# Tuning a nanobody against a kinesin light chain

The target is kinesin light chain from Rotaria, possibly a single domain.

Target sequence: MGEYSKALSSYERSLEIKKIALPPNHPDLASSYVNIGTVYAKKGEYSKALSSYERSFEIRKIALPPNHPDFAQSYNNIAVVYDNMGEYSKALTYYEKAQEIWKKSLPPTHPHIAMVKTNIEDVKKKM

Starting nanobody, numbered sequentially like the target: QVQLQESGGGSVQAGGSLRLSCVASGSISSLYRMDWYRQAPGKQRELVAGIDSDGRTAYGDFVKGRFTISRDNAKNTVYLQMDSLKPEDTAVYYCAAEERLGRFLFYTYWGHGTQVTVSS

This is the structural model for those sequences.
């Protein structure tokens, strides 16, 4: 847990520097929010994780074309947070959104297809 | 951090071949997978080929055996050999690399892309 706090401090410091140097919808800002959100999620700080992922998602909506694979990544991470929180109906919704995008860009043999399918099956069993 | 640099794009006539290269540098020991994607104007970005750390590969359906992904671990380089090129293969080709932490996906690293143009 201490190493996650140090990693988080470094990511947040880097984000502050990027905000000064980059325009507000720059993809590197979205990248920072994904990484910050993931560290918060591993620390069990789910509200902060969701807030960071939402910030990243808003930047991506402006910067990226529809159905870009990064949207599926965003949906997957949000789904995992809700799954860990025991909010299985919300988790399922976001897993299915990730699956929809990945099916458009990935072959059936890609590991993301297998992963999201397993996560959907597992979450349905908990419901 | 990971930096990706693509090379090997260019113009070729239909039926020709190109070999794309993607060199990864930086903190690469945690990379889970390296992929090639392509995007033509007005179309969605789609997977061409991918290779994971265990050497397992995946190909987009449109490849139909024409392209081969391979890896040189000593050079931290992933290659895409593209044979029997068709005008519909014209696109910007992007290298992508991923890290993961359990079920969470970290930021996907994208290269800047390399143009492939196939004339009839």
């Amino acid at each position: 847990m201490g190493e996650y706090s140090k990693a988080l401090s470094s990511y947040e410091r880097s984000l502050e520097i990027k905000k000064i140097a980059l325009p507000p919808n720059h993809p590197d800002l979205a990248s920072s929010y994904v990484n910050i959100g993931t560290v918060y999620a591993k620390k069990g700080e789910y509200s902060k994780a969701l807030s960071s992922y939402e910030r990243s998602f808003e930047i991506r909506k402006i910067a990226l074309p529809p159905n870009h694979p990064d949207f599926a990544q965003s949906y997957n991470n949000i789904a995992v947070v809700y799954d860990n929180m025991g909010e299985y109906s919300k988790a399922l919704t976001y897993y299915e959104k990730a699956q929809e995008i990945w099916k458009k860009s990935l072959p059936p043999t890609h590991p993301h297809i297998a992963m999201v399918k397993t996560n959907i099956e597992d979450v349905k069993k908990k419901m | 951090q990971v930096q990706l640099q693509e090379s090997g794009g260019g113009s070729v006539q239909a039926g020709g071949s190109l070999r794309l290269s993607c060199v990864a540098s930086g903190s690469i020991s945690s990379l889970y997978r390296m992929d090639w994607y392509r995007q033509a104007p007005g179309k969605q970005r789609e997977l061409v080929a991918g290779i994971d750390s265990d050497g397992r590969t995946a190909y987009g359906d449109f490849v139909k055996g024409r392209f081969t992904i391979s890896r040189d671990n000593a050079k931290n380089t992933v290659y895409l050999q593209m044979d029997s090129l068709k005008p519909e293969d014209t696109a910007v080709y992007y290298c992508a690399a991923e890290e993961r932490l359990g079920r969470f996906l970290f930021y996907t690293y994208w290269g800047h892309g390399t143009q492939v143009t196939v004339s009839s």

All structures and binding changes here are computed, not measured.

## Step 1: D35R+L101I

Binder Asp35, in CDR1, hydrogen-bonds to target His110, while Leu101, in CDR3, rests against target Lys42. For this variant, binding probably deteriorates sharply, so the starting design stays. No reliable pose emerges, but reversing the charge beside His110 plausibly costs the hydrogen bond.

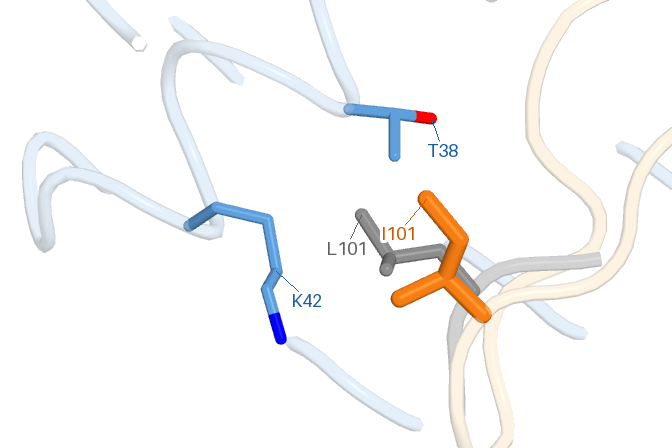
L101I near target Thr38 and Lys42, with the old side chain gray, the new one orange and target residues blue. The close-ups each come from a single predicted structure, whose polar contacts are dashed; some don't hold up in repeat predictions, and the text doesn't count them.

## Step 2: R103G+L105Y

In CDR3, Arg103 forms a salt bridge with target Asp83 and hydrogen-bonds to Asn84 and Tyr95. Binder Leu105 nestles among target Gln73, Trp102, His112 and Met115. The predicted outcome is a loss, and both swaps are dropped. The pose is uncertain, though glycine cannot replace arginine's polar contacts and tyrosine may crowd the pocket.

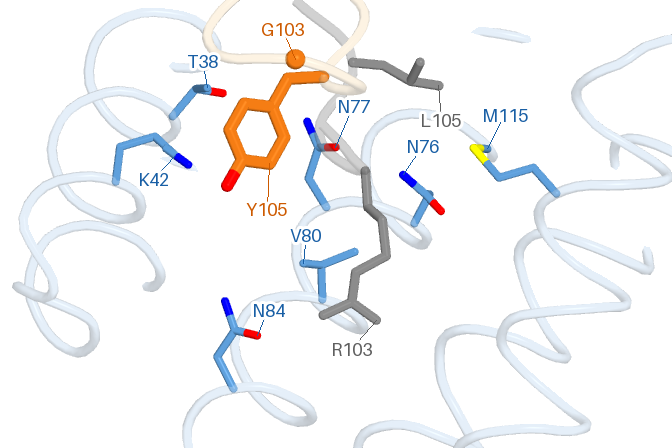
R103G+L105Y laid onto the earlier pose, near target Asn77, Val80, Asn84 and Met115.

## Step 3: D35P+L101N

These swaps revisit the binder residues touching target His110 and Lys42. Here's what they do in the prediction: they lower affinity greatly, and neither is kept. Without a dependable pose, one can only suspect that proline disrupts the binder's strand and forfeits the His110 bond.

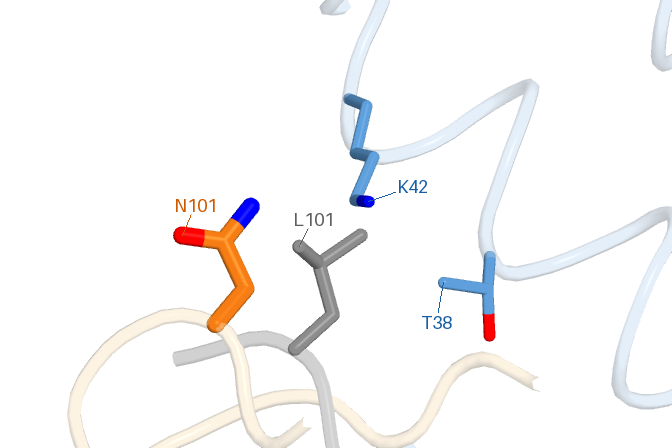
L101N beside target Thr38 and Lys42.

## Step 4: R33V+E99L

Arg33, in CDR1, hydrogen-bonds to target His110 and touches Pro111; Glu99, in CDR3, has no lasting target contact. With this pair, binding is expected to increase greatly, making it the best design so far.

Binder Val33 keeps the Pro111 contact, while Leu99 stays clear. Binder Tyr32 and Asp52 now reach target Pro111, and binder Ala58 meets Thr109, although some framework contacts disappear. A compact, nonpolar valine may let this target loop settle closer, but Leu99 could also contribute.

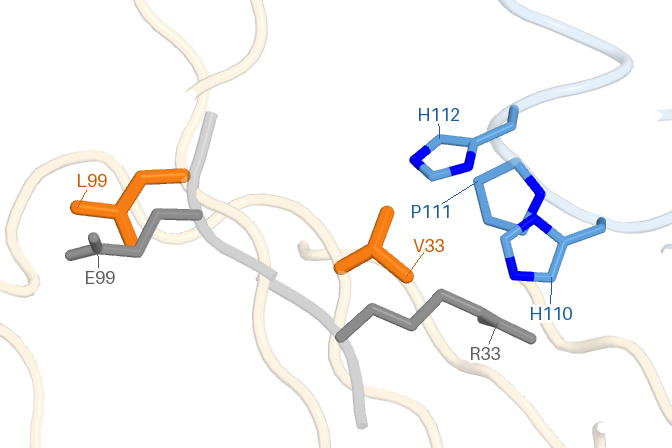
R33V+E99L with target His110, Pro111 and His112.

## Step 5: R103P+L105I

Binder Arg103 still holds target Asp83, Asn84 and Tyr95, and binder Leu105 lies against Trp102 and Met115. With these swaps, the binder may well bind far less avidly, so they are discarded. Ile105 retains those pocket contacts, but Pro103 touches only target Val80. Losing arginine's polar network is the likelier cause.

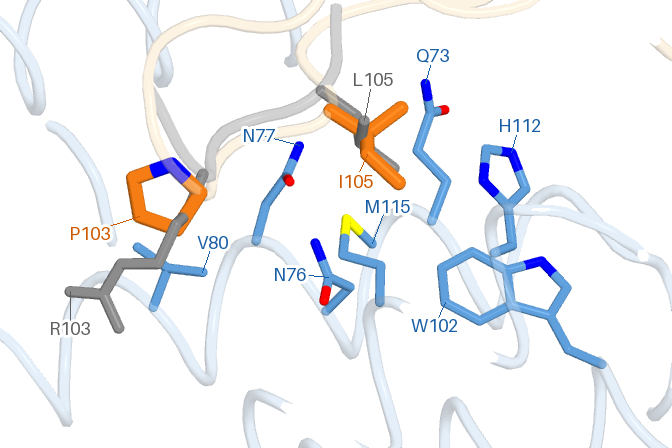
R103P+L105I near target Val80, Trp102 and Met115.

## Step 6: Y107H+T108N

In CDR3, Tyr107 touches target Ser31 and bonds to Asn35 through the backbone, while Thr108 hydrogen-bonds to target Gln73. Introduced into this binder, the pair is a predicted setback and is left behind. Binder His107 adds hydrogen bonds to target Ser31 and Arg60, while Asn108 trades target Gln73 for Asp70. These contacts do not clearly explain the decline.

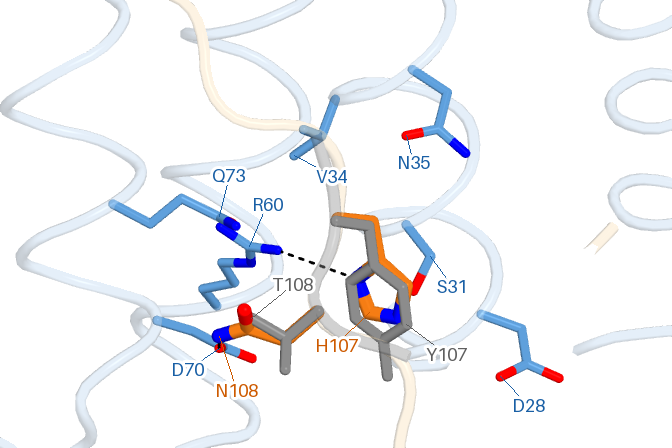
Y107H+T108N near target Ser31, Arg60, Asp70 and Gln73.

## Step 7: Y32F+L105Q

Tyr32, in CDR1, hydrogen-bonds to the backbone of target Pro111, and binder Leu105 occupies the Trp102 pocket. For this variant, binding probably deteriorates steeply, and it is set aside. Its placement is unresolved, but phenylalanine lacks tyrosine's hydroxyl, and polar glutamine may suit the greasy pocket poorly.

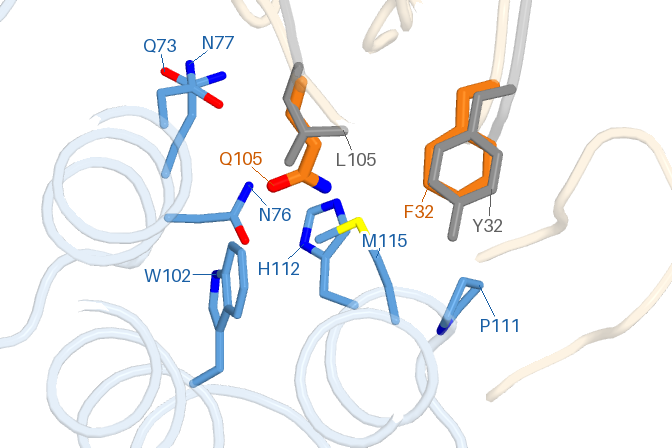
Y32F+L105Q near target Trp102, Pro111 and Met115.

## Step 8: R56Y+R103T

Arg56, in CDR2, only grazes target Thr109, whereas binder Arg103 pairs with Asp83. The computed outcome is a large loss, so both arginines stay. No trustworthy pose results; short, neutral threonine presumably cannot sustain the salt bridge.

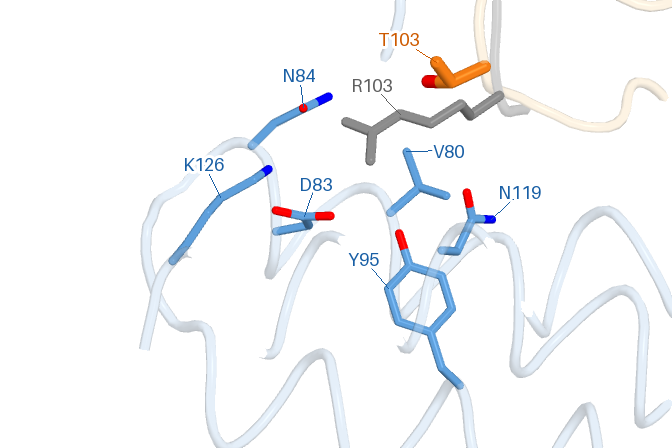
R103T near target Asp83, Asn84 and Tyr95.

## Step 9: D35K+Y109G

Binder Asp35 hydrogen-bonds to target His110, and Tyr109, in CDR3, to target Asn35. Here's what the pair is predicted to do: lower affinity sharply. It is not kept. Binder Lys35 merely brushes target His112, Gly109 makes no stable contact, and binder Leu47 and Ala58 lose contacts along the His110 loop. Asp35 may help hold that loop in place.

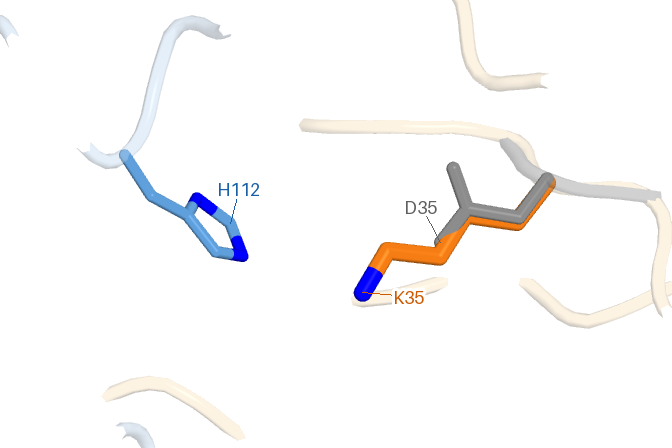
D35K near target His112, with the old binder laid onto the new pose.

## Step 10: L105F+F106Y

Binder Leu105 sits against target Trp102 and Met115, while its CDR3 neighbour Phe106 touches target Tyr11, Asn35 and Thr38 and bonds through the backbone to Gln73. Binding is expected to fall far below the best design so far, which stands. Phe105 touches more of the pocket, but Tyr106 retains only target Thr38. The added bulk may displace CDR3.

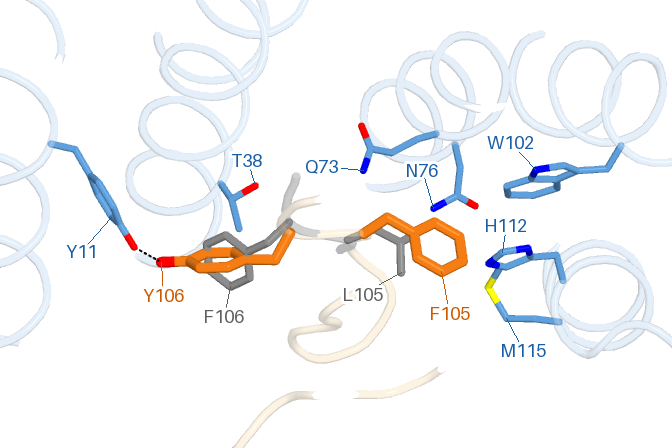
L105F+F106Y near target Thr38, Gln73, Trp102 and Met115.

## Step 11: D35L+L101I

Binder Asp35 bonds to target His110, and binder Leu101 now leans on Tyr4 and Lys42. With these swaps, the binder may well bind much less avidly, and both are dropped. The pose is indeterminate. Every replacement for Asp35 removes its carboxylate, a plausible shared cause, although none is tested alone.

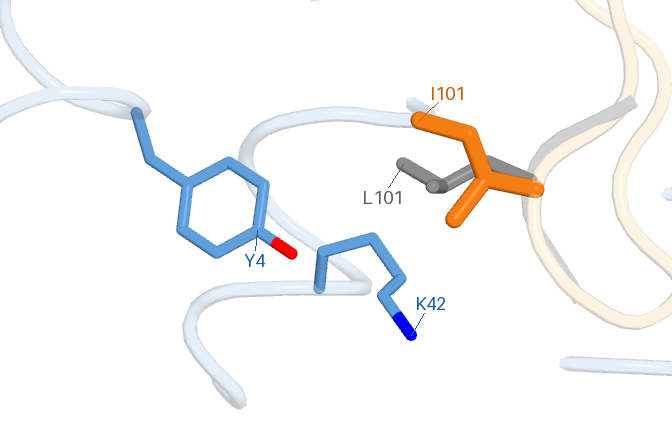
L101I beside target Tyr4 and Lys42.

## Step 12: E98D+Y107S

Glu98, in CDR3, hydrogen-bonds to target Gln73 and His112; binder Tyr107 contacts target Ser31 and Asn35. Introduced together, the swaps are a predicted improvement and give the best design so far.

Binder Asp98 keeps the His112 bond, and Ser107 bonds to target Asn35. The pose shifts, bringing binder Phe106 into the Trp102 pocket. Shorter side chains may let CDR3 resettle, though the contacts alone do not explain the gain.

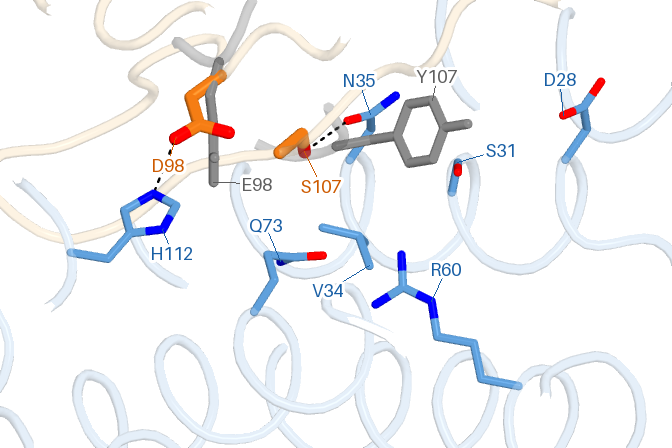
E98D+Y107S near target Asn35, Gln73 and His112.

## Step 13: A58G+G102S

Ala58, in CDR2, rests on target Thr109 and His110; Gly102, in CDR3, has no consistent partner. For this variant, binding probably deteriorates badly, so it is abandoned. Binder Gly58 only skims the target loop, and Ser102 gains nothing. Alanine's methyl may supply useful packing, or CDR3 may need glycine's flexibility.

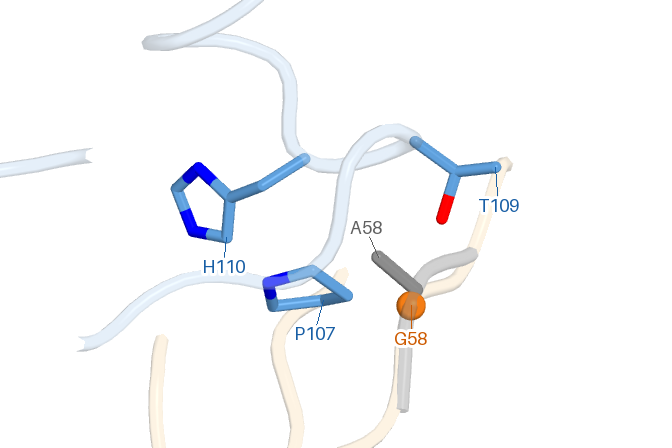
A58G beside target Pro107, Thr109 and His110.

## Step 14: A58L+F104N

Binder Ala58 touches target Thr109 and His110, while Phe104, in CDR3, now lies against target Met115 and Asn119. The predicted outcome is a loss, and neither swap stays. Leu58 exchanges target Thr109 for Pro107. Asn104 keeps a backbone bond to target Asn76 but loses the ring's packing, a likely cost.

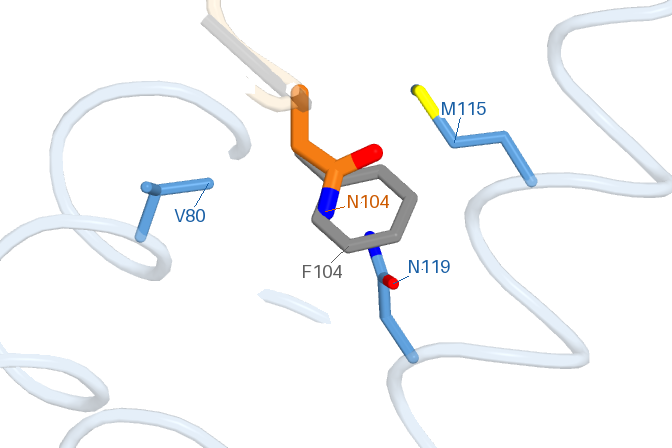
F104N near target Val80, Met115 and Asn119.

## Step 15: F106L+Y109T

Binder Phe106 occupies the pocket at target Trp102, His112 and Met115, and binder Tyr109 hydrogen-bonds to target Asn35. Here's what the pair does in the prediction: it raises affinity, becoming the best design so far.

The pose shifts again. Binder Leu106 lies on target Asn35 and Thr38, Leu105 fills the pocket, and Tyr32 regains its Pro111 bond. Thr109 has no steady partner. Leucine may favor this seating of CDR3, but neither swap is tested alone.

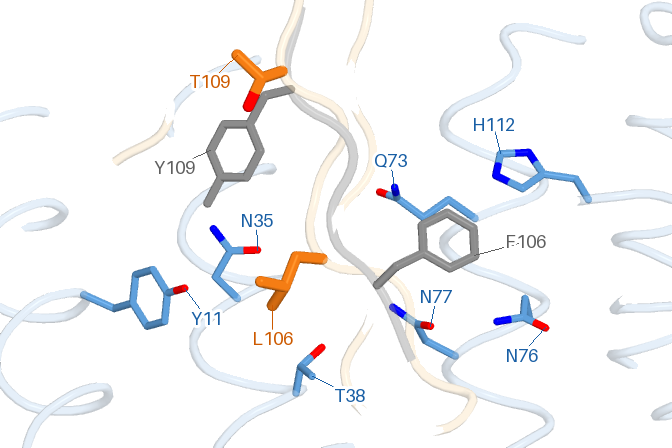
F106L+Y109T near target Asn35, Thr38 and Gln73.

## Step 16: L106F+S107E

Binder Leu106 rests on target Asn35 and Thr38, while Ser107 hydrogen-bonds to target Ser31, Asn35 and Arg60. Binding is expected to decrease greatly, so the previous design stands. Phe106 returns to the Trp102 pocket, Glu107 loses the Asn35 and Arg60 bonds, and binder Tyr32 leaves target Pro111. The combination may unseat CDR3.

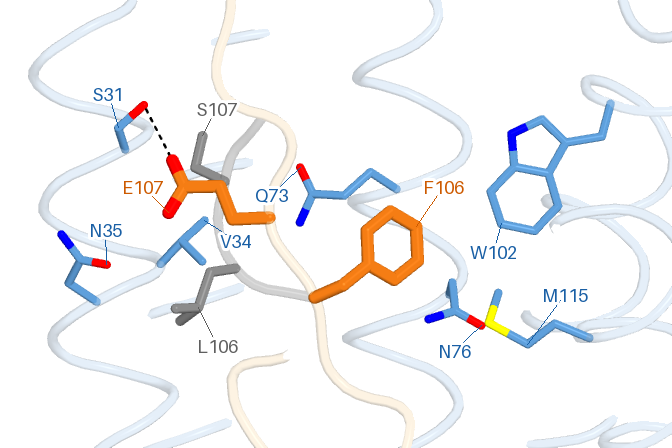
L106F+S107E near target Ser31, Asn35, Trp102 and Met115.

## The resulting design

The best design overall carries R33V+E98D+E99L+F106L+Y107S+Y109T and is predicted to bind far better than the start, with a confidently modelled interface.

Final sequence: QVQLQESGGGSVQAGGSLRLSCVASGSISSLYVMDWYRQAPGKQRELVAGIDSDGRTAYGDFVKGRFTISRDNAKNTVYLQMDSLKPEDTAVYYCAADLRLGRFLLSTTWGHGTQVTVSS

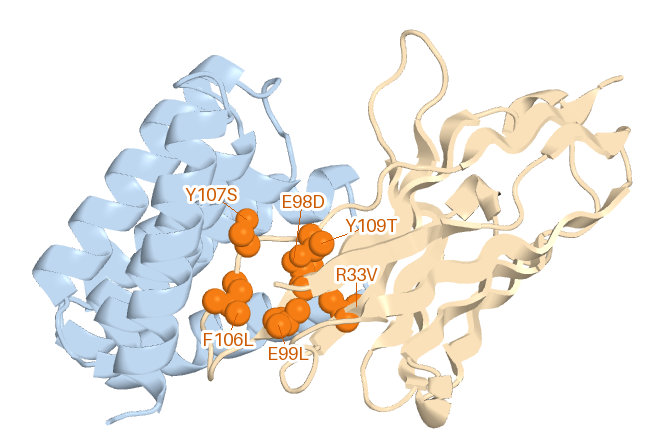
The final complex, with the target pale blue, the binder pale orange and changed side chains as orange spheres.

## What this target wants

Along the target's helices, the predictions favor a CDR3 with arginine at 103 reaching target Asp83, Asn84 and Tyr95, and phenylalanine at 104 covering target Thr38, Ala41, Val80 and Val81. They favor leucine at 105 for the Trp102 and Met115 pocket, leucine at 106 against Thr38, and a small serine at 107 beside target Ser31 and Arg60. Binder Asp98 and Thr108 add hydrogen bonds to target Gln73.

At the target's His110 and Pro111 loop, the predictions favor binder Tyr32 and Asp35 for hydrogen bonding, with compact Val33 and Ala58 and framework Leu47 for packing.

They argue against replacing binder Asp35 or Arg103, or putting aromatic or polar side chains at 105. Because all swaps come in pairs, these individual preferences remain inferences.